The starting design was a 71-residue minibinder set against a DUF3757 domain-containing protein from Arsenophonus nasoniae, possibly a single domain of it. It sat with its first and third strands paired along strands of the target.

Target sequence: MIAEKTTVQSFEGGLAIAESQSAPIKFQYCTYRVGVDKTLDMRFTPKNEKEFTIQTVGNLWKEEAGPFGLIYKVCEKTAPENCKFTIRQ

Starting design: ELELSANGKAELEIFDDGGFAVEITDDFENAREGEYEFEVTLTDRRARRRSSGTATVRSRKRQRFFVFNTQ

Structure prediction before any mutation:
């Protein structure tokens, strides 16, 4: 078996999406770099819930316009402890 | 109020057929007991490949689990 072993090299950022400015913020994933051209996205959700709604914590989450009128909440280029969020429901 | 962060640790093996295995060590407190679904997606931009795997884990402090691609 030929395999490349690697570990998480850096935290790339977290992503959450809202359908509009006032809509609930739905967690998507956190992205980690595991190689020069390789990334690993990790998404976790409570198994019995269709959505994972969050409230971002701190002021390093940035808002970006996405396709189809979506609002992206992005936290990147910082340490993972600056990209915290709380579960809202 | 629960704060979560991505402070876990992962070790990854990438196979020559594009598959992968990842071992995840999770170190977070969970205020709500239950099962969680972890979906892991590996994107390789040079090979233009994207593969995914999922695992169901029960919430608890500090745990280790493996996710394999399920293409």
């Amino acid at each position: 078996m030929i395999a490349e072993k690697t570990t998480v090299q850096s935290f790339e950022g977290g992503l959450a999406i809202a359908e509009s400015q006032s809509a609930p913020i739905k967690f998507q994933y956190c992205t980690y770099r595991v190689g020069v051209d390789k990334t690993l996205d990790m998404r976790f959700t409570p198994k019995n819930e269709k959505e994972f709604t969050i409230q971002t914590v701190g002021n390093l989450w940035k808002e970006e316009a996405g396709p189809f009128g979506l609002i992206y909440k992005v936290c990147e280029k910082t340490a993972p402890e600056n990209c915290k969020f709380t579960i809202r429901q | 109020e629960l704060e979560l962060s991505a402070n876990g640790k992962a070790e990854l093996e990438i196979f020559d057929d594009g598959g992968f295995a990842v071992e995840i060590t999770d170190d977070f407190e969970n205020a709500r007991e239950g099962e969680y679904e972890f979906e892991v997606t590996l994107t390789d931009r040079r090979a233009r490949r994207r593969s995914s795997g999922t695992a169901t884990v029960r919430s608890r402090k500090r745990q280790r689990f493996f996710v394999f691609n399920t293409q």

Binder A10, L12 and I14 made backbone hydrogen bonds with target V8, T6 and E4, while alternate binder residues from E35 to R45 did so along target K47 to D37. In the binder's N-terminal loop, L4 rested against target F44 and F85, and A6 against target F11 and Y32.

None of these binders was made or assayed, so all structures and effects on binding are predictions. Each variant was built from and compared with the template, the best design up to that point, and its swaps were kept only if it became the new template. All swaps are in the binder.

L4F with G8I gave stronger predicted binding and became the template. Binder F4 kept the backbone bond to target F85 and traded contact with target F44 for I87. Glycine 8 had made no steady contact, whereas isoleucine reached target Y32 and M42, and binder A6 gained backbone bonds to target P80 and C83. Covering more nonpolar surface probably helped, though neither swap was tried alone.

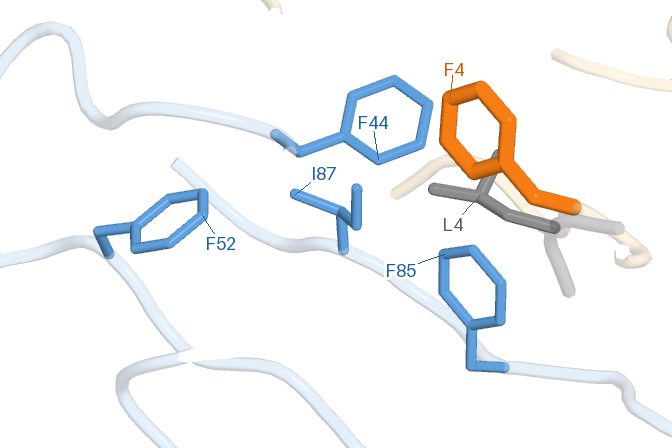
L4F near target F44, F52, F85 and I87, with the old side chain gray, the new one orange and target residues blue. Only one of the repeated predictions is pictured each time, with dashes for its possible hydrogen bonds; the discussion ignores those that don't recur across predictions.

E3D and F15T left predicted binding about the same. The shorter acid at loop position 3 lay against target K84 instead of T86, and threonine at the end of the first strand met target M1 instead of A3. Both positions seemed able to change partners at little cost.

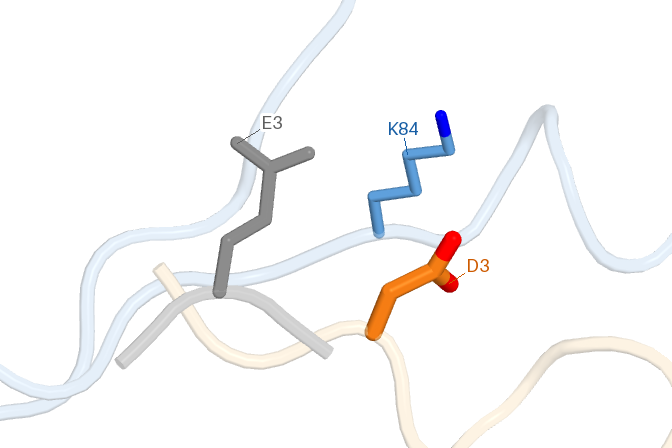
E3D beside target K84, with the old binder laid onto the new pose.

The combination of F4R, E13W, I14W and F15L made no real difference to predicted binding. Binder R4 held the backbone bond to target F85 but lost I87. Binder W13 gave up a salt bridge to target K5 while lying against it and I2, W14 added hydrogen bonds to target A3 and T6, and L15 moved to target I2. Gains and losses may have cancelled.

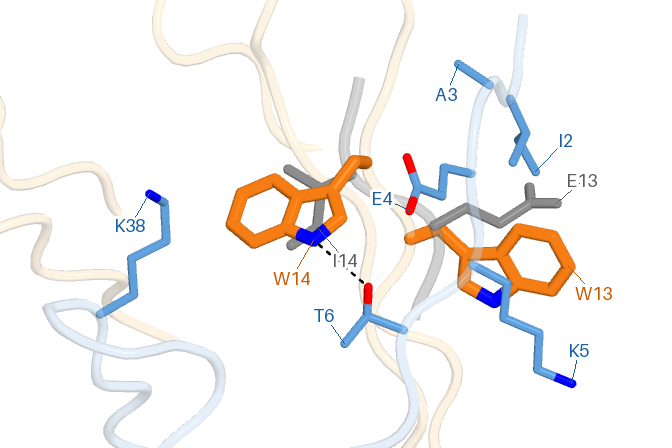
I14W and E13W among target I2, A3, E4, K5, T6 and K38.

With N7R, E11D, F15M and L42F, predicted binding was essentially unchanged. Binder R7 formed a salt bridge with target E81, and F42, in the third strand, settled against target V34 and K38. Position 11 stayed at the fringe and M15 met target I2. Binder A6 lost its backbone bonds to target P80 and C83, perhaps offsetting the additions.

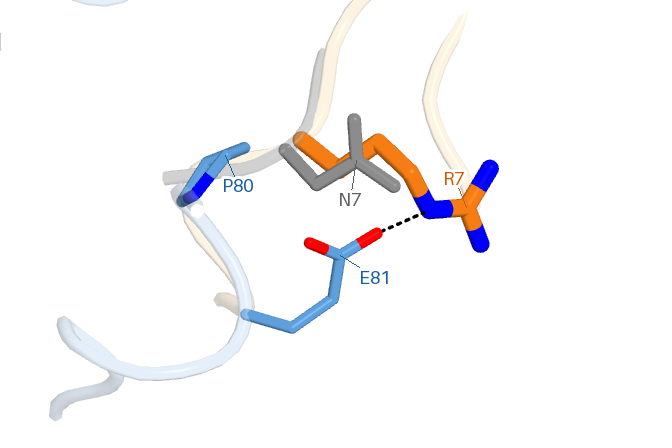
N7R next to target P80 and E81.

E11G and L12K made predicted binding much weaker. The pose shifted, and binder position 12 lost its backbone bond to target T6, leaving the lysine only grazing target T6 to V8. Glycine tends to destabilize strands, and lysine put a charge where leucine had been, so either could have loosened the pairing.

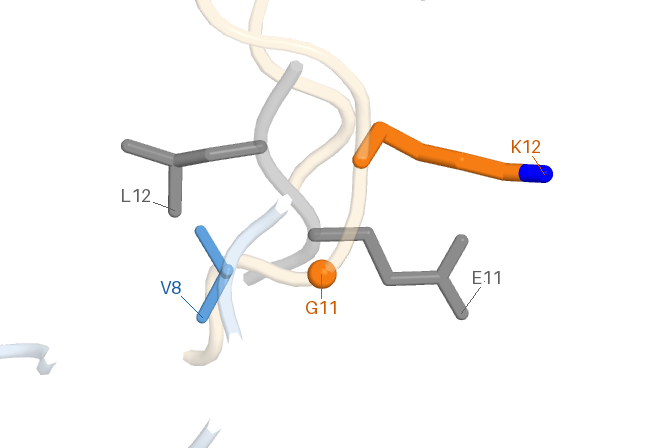
L12K and E11G near target V8, with the old binder laid onto the new pose.

A variant carrying L12H, I24D, T41I and L42V had far weaker predicted binding. It could not be placed reliably on the target, so its contacts are unknown. In the template, binder L12 and T41 had backbone bonds to target T6 and D41, I24 lay against target M42, and L42 made only slight contact. Polar replacements for L12 and I24 were plausible causes, especially an acid facing methionine.

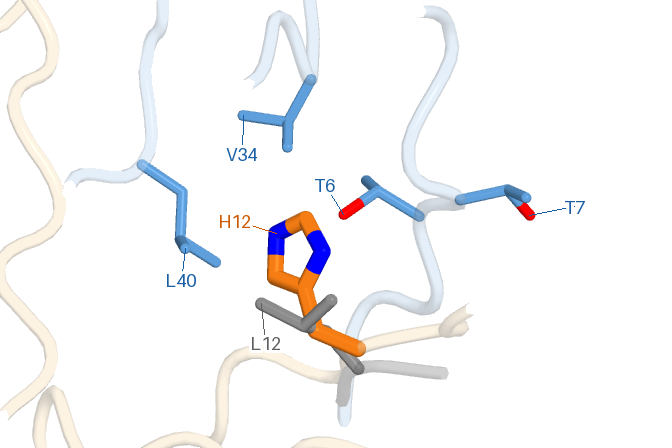
L12H with target T6, T7, V34 and L40.

After E1K, D17E, E35K and R46H, predicted binding was weaker. Reversing the charge at binder position 1 removed a salt bridge to target R88 and a hydrogen bond to T86, and H46 lost the arginine's salt bridge to target D37. Binder K35 gained a backbone bond to target K47, though it brought like charges together, and E17 only brushed target M1. Poorer charge matching overall may explain the decline.

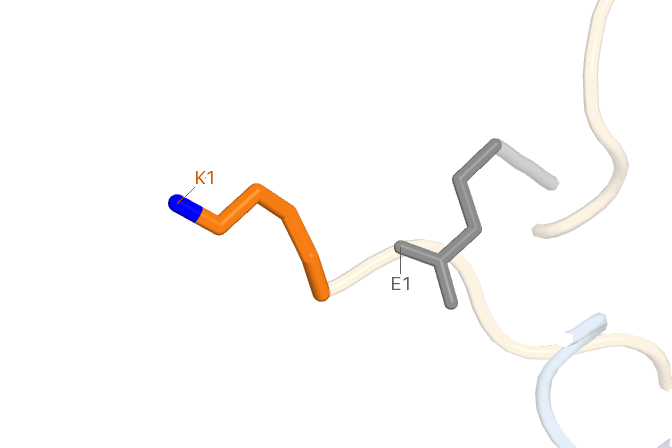
E1K, with the old binder laid onto the new pose and no target residue close enough to draw.

L2A, A6P, Y36W and E37I together produced stronger predicted binding, and this variant became the template. Binder P6 gave up alanine's backbone bonds to target P80 and C83, but its ring nestled among target F11, C30, P80 and C83. In the third strand, W36 kept target F44 and I87, lost Q89, and added T45, P46 and F52. Binder I37 held the backbone bond to target T45 and leaned on K47, while A2 lost a backbone bond to target I87. Better filling of nonpolar surface was the likely benefit, but no single swap can be credited.

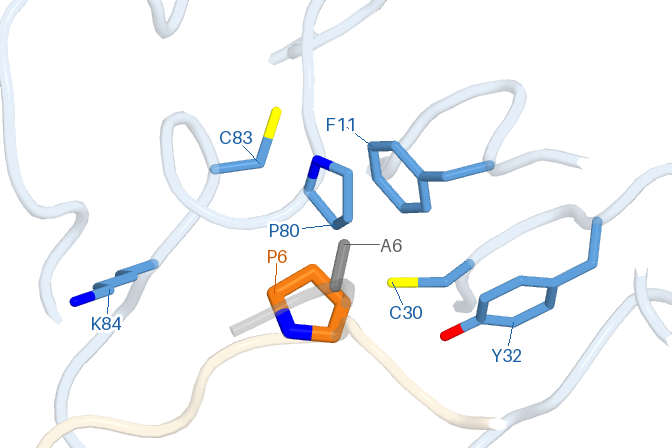
A6P among target F11, C30, Y32, P80, C83 and K84.

Predicted binding held level with F4Q, S5I, L12M and I37N. Binder Q4 and N37 kept their backbone bonds while losing contact with target F44 and K47 respectively, and I5 extended to target P80 and E81. Binder M12 reproduced leucine's bond to target T6 and its contacts with V34 and L40, suggesting that another flexible, nonpolar side chain suited this spot.

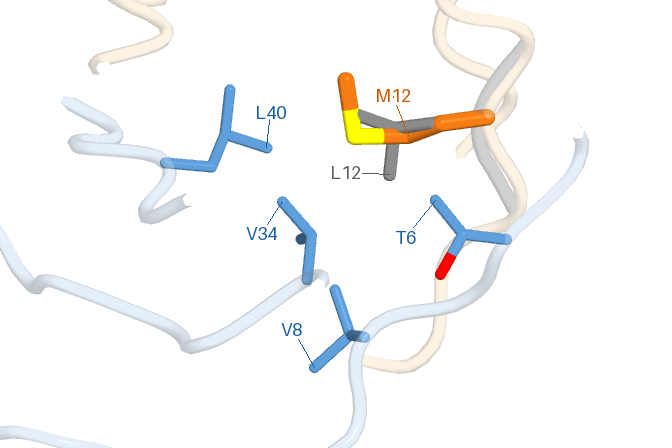
L12M with target T6, V8, V34 and L40.

The swaps E1W, E3D, E11L and R45K led to much weaker predicted binding. The binder adopted a different pose, in which positions 1, 3 and 45 had no lasting contact, and the backbone bond from 45 to target D37 was gone. Binder L11, whose predecessor had skimmed target T6 and T7, now met target Y32. A new nonpolar patch on the strand may have favored another placement, but the contacts did not identify the cause.

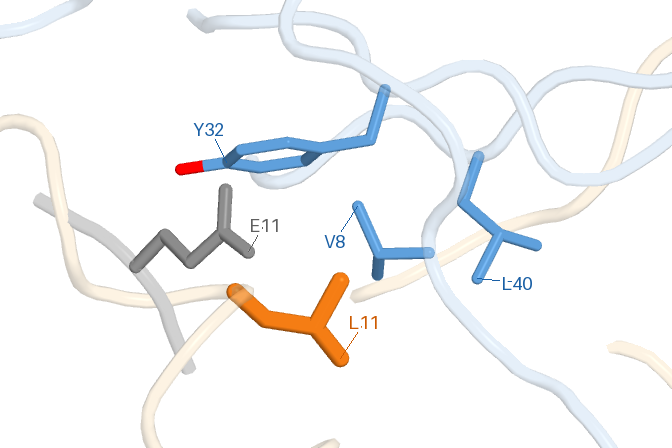
E11L with target V8, Y32 and L40, the old binder laid onto the new pose.

E1L plus A2N had no appreciable effect on predicted binding. Binder position 1 went from slight contact with target T86 to R88 to none that persisted, and N2 skimmed target F85 to I87 as alanine had. The tip of the chain appeared to contribute little.

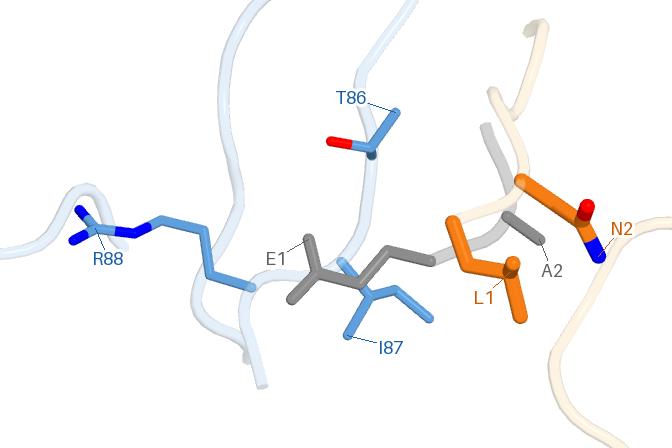
A2N and E1L near target T86, I87 and R88.

For F20V and I37L, predicted binding stayed close to the template's. The smaller valine in the binder's second strand no longer reached target L40, although binder V40 picked up that contact, possibly compensating. Binder L37 lost target K47 but retained the backbone bond to T45.

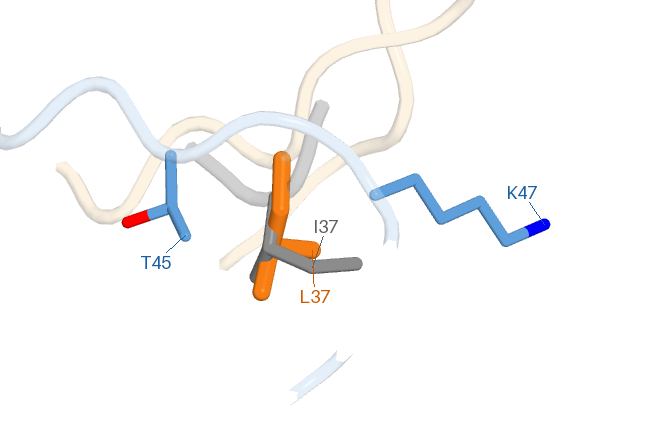
I37L beside target T45 and K47.

E11W with V40L yielded similar predicted binding. Binder W11 lay across target K5 and T7, and the longer L40 reached target M42. Meanwhile binder L12 lost target L40, and binder E13 lost its salt bridge to target K5. The extra bulk seemed to redistribute contacts without a net benefit.

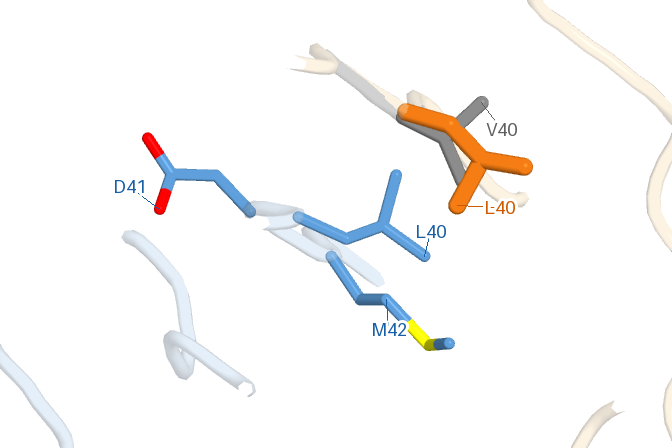
V40L near target L40, D41 and M42.

Swapping in F15K and D26M made predicted binding stronger, and the result became the template. Aspartate 26, in the binder's second strand, had made no steady contact, whereas methionine lay against target M42. Binder K15 gave up phenylalanine's hold on target M1 and only grazed I2 and A3. A nonpolar partner for M42 was the more obvious explanation, but lysine may also have suited the interface edge, and the swaps were not separated.

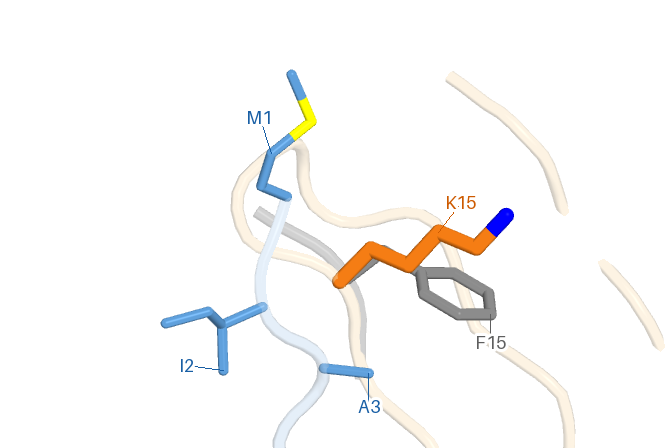
F15K near target M1, I2 and A3.

D16K and F38P resulted in weaker predicted binding. Binder position 16 was marginal before and after, but F38 had covered target M42 and F44, which proline hardly reached. Proline also lacks a backbone NH and fits poorly within a strand, making it the likelier cause.

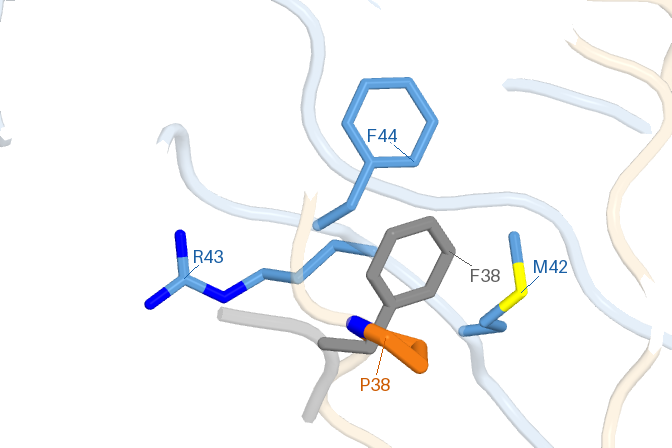
F38P with target M42, R43 and F44.

Little changed in predicted binding with E1V and R50N. Binder V1 exchanged a salt bridge to target R88 for contact with T86, and N50, in the fourth strand, lost a faint contact with target D41. Neither original interaction appeared essential.

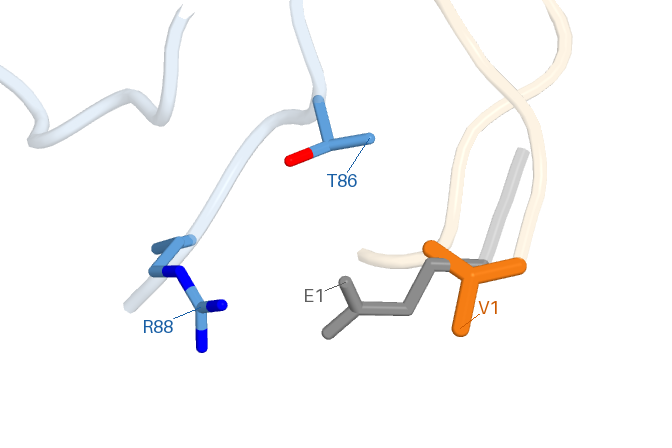
E1V beside target T86 and R88.

E1K, E3D, F28I and L42I left predicted binding roughly where it was. Binder K1 lost the salt bridge to target R88, I28 lost target F44, and I42 drew back from target L40. Binder D3 left target V57 but gained hydrogen bonds to the backbone of target F85 and I87, perhaps making up the difference. E1K and E3D, each seen earlier in a weaker variant, were thus tolerable in this setting.

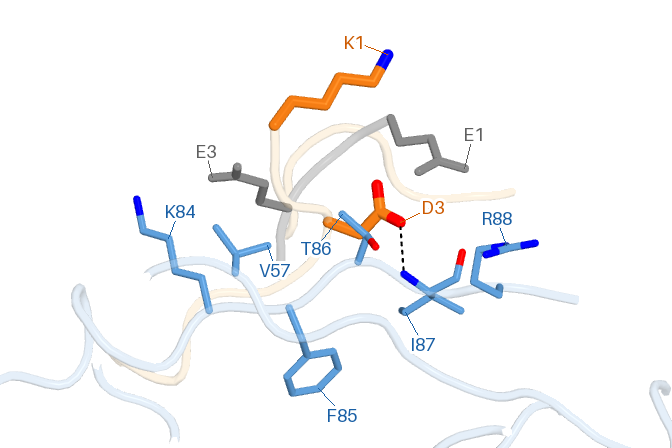
E3D and E1K with target V57, K84, F85, T86, I87 and R88.

With N30V and E39D, the binder had weaker predicted binding. Valine at loop position 30 lost asparagine's contact with target I87, and binder R32 and W36 lost target Q89 and F52. Binder D39 retained the backbone bond to target R43. The loop may have been reshaped, or aspartate's low strand propensity may have mattered.

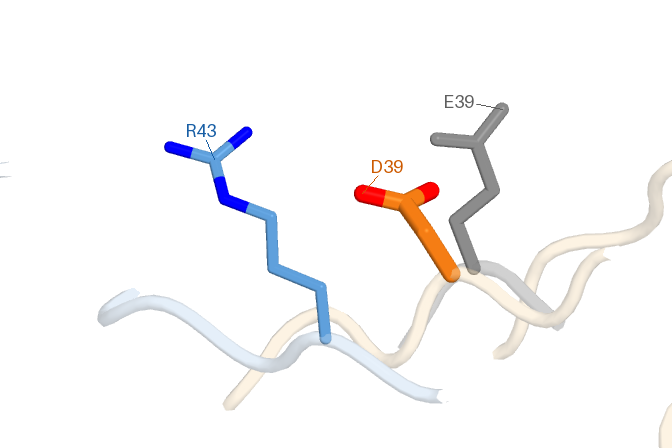
E39D beside target R43.

The best design overall was the template carrying L2A, L4F, A6P, G8I, F15K, D26M, Y36W and E37I. Its predicted binding was much stronger than the starting design's, and its interface was modelled with confidence.

Final design: EAEFSPNIKAELEIKDDGGFAVEITMDFENAREGEWIFEVTLTDRRARRRSSGTATVRSRKRQRFFVFNTQ

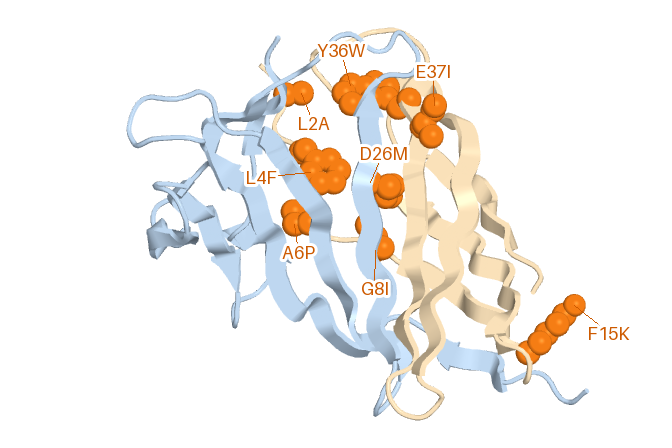
The whole final complex, with the target pale blue, the binder pale orange and side chains that differ from the start as orange spheres.

The predictions favored a binder that paired its backbone with both target E4 to V8 and target D37 to K47, then covered the neighboring nonpolar surface. That meant proline at binder 6 against target F11 and C30, isoleucine at 8 against target Y32 and M42, and leucine or methionine at 12 against target V34. Nonpolar residues at binder 24 and 26 suited target M42, and aromatics at 36 and 38 suited the surface around target F44. Phenylalanine at binder 4 was retained, though polar replacements that kept the backbone bond to target F85 were tolerated. These preferences all came from swaps made in groups.

At the rim, binder E13, E35 and D44 matched target K5, K47 and K38, while positions 1 to 3, 15 and 37 accepted several side chains. The predictions argued against glycine or proline within the pairing strands, charged or polar residues at binder 12 and 24, and giving up several salt bridges at once. They also gave reason for caution with leucine at binder 11 and with changing N30 and E39 together.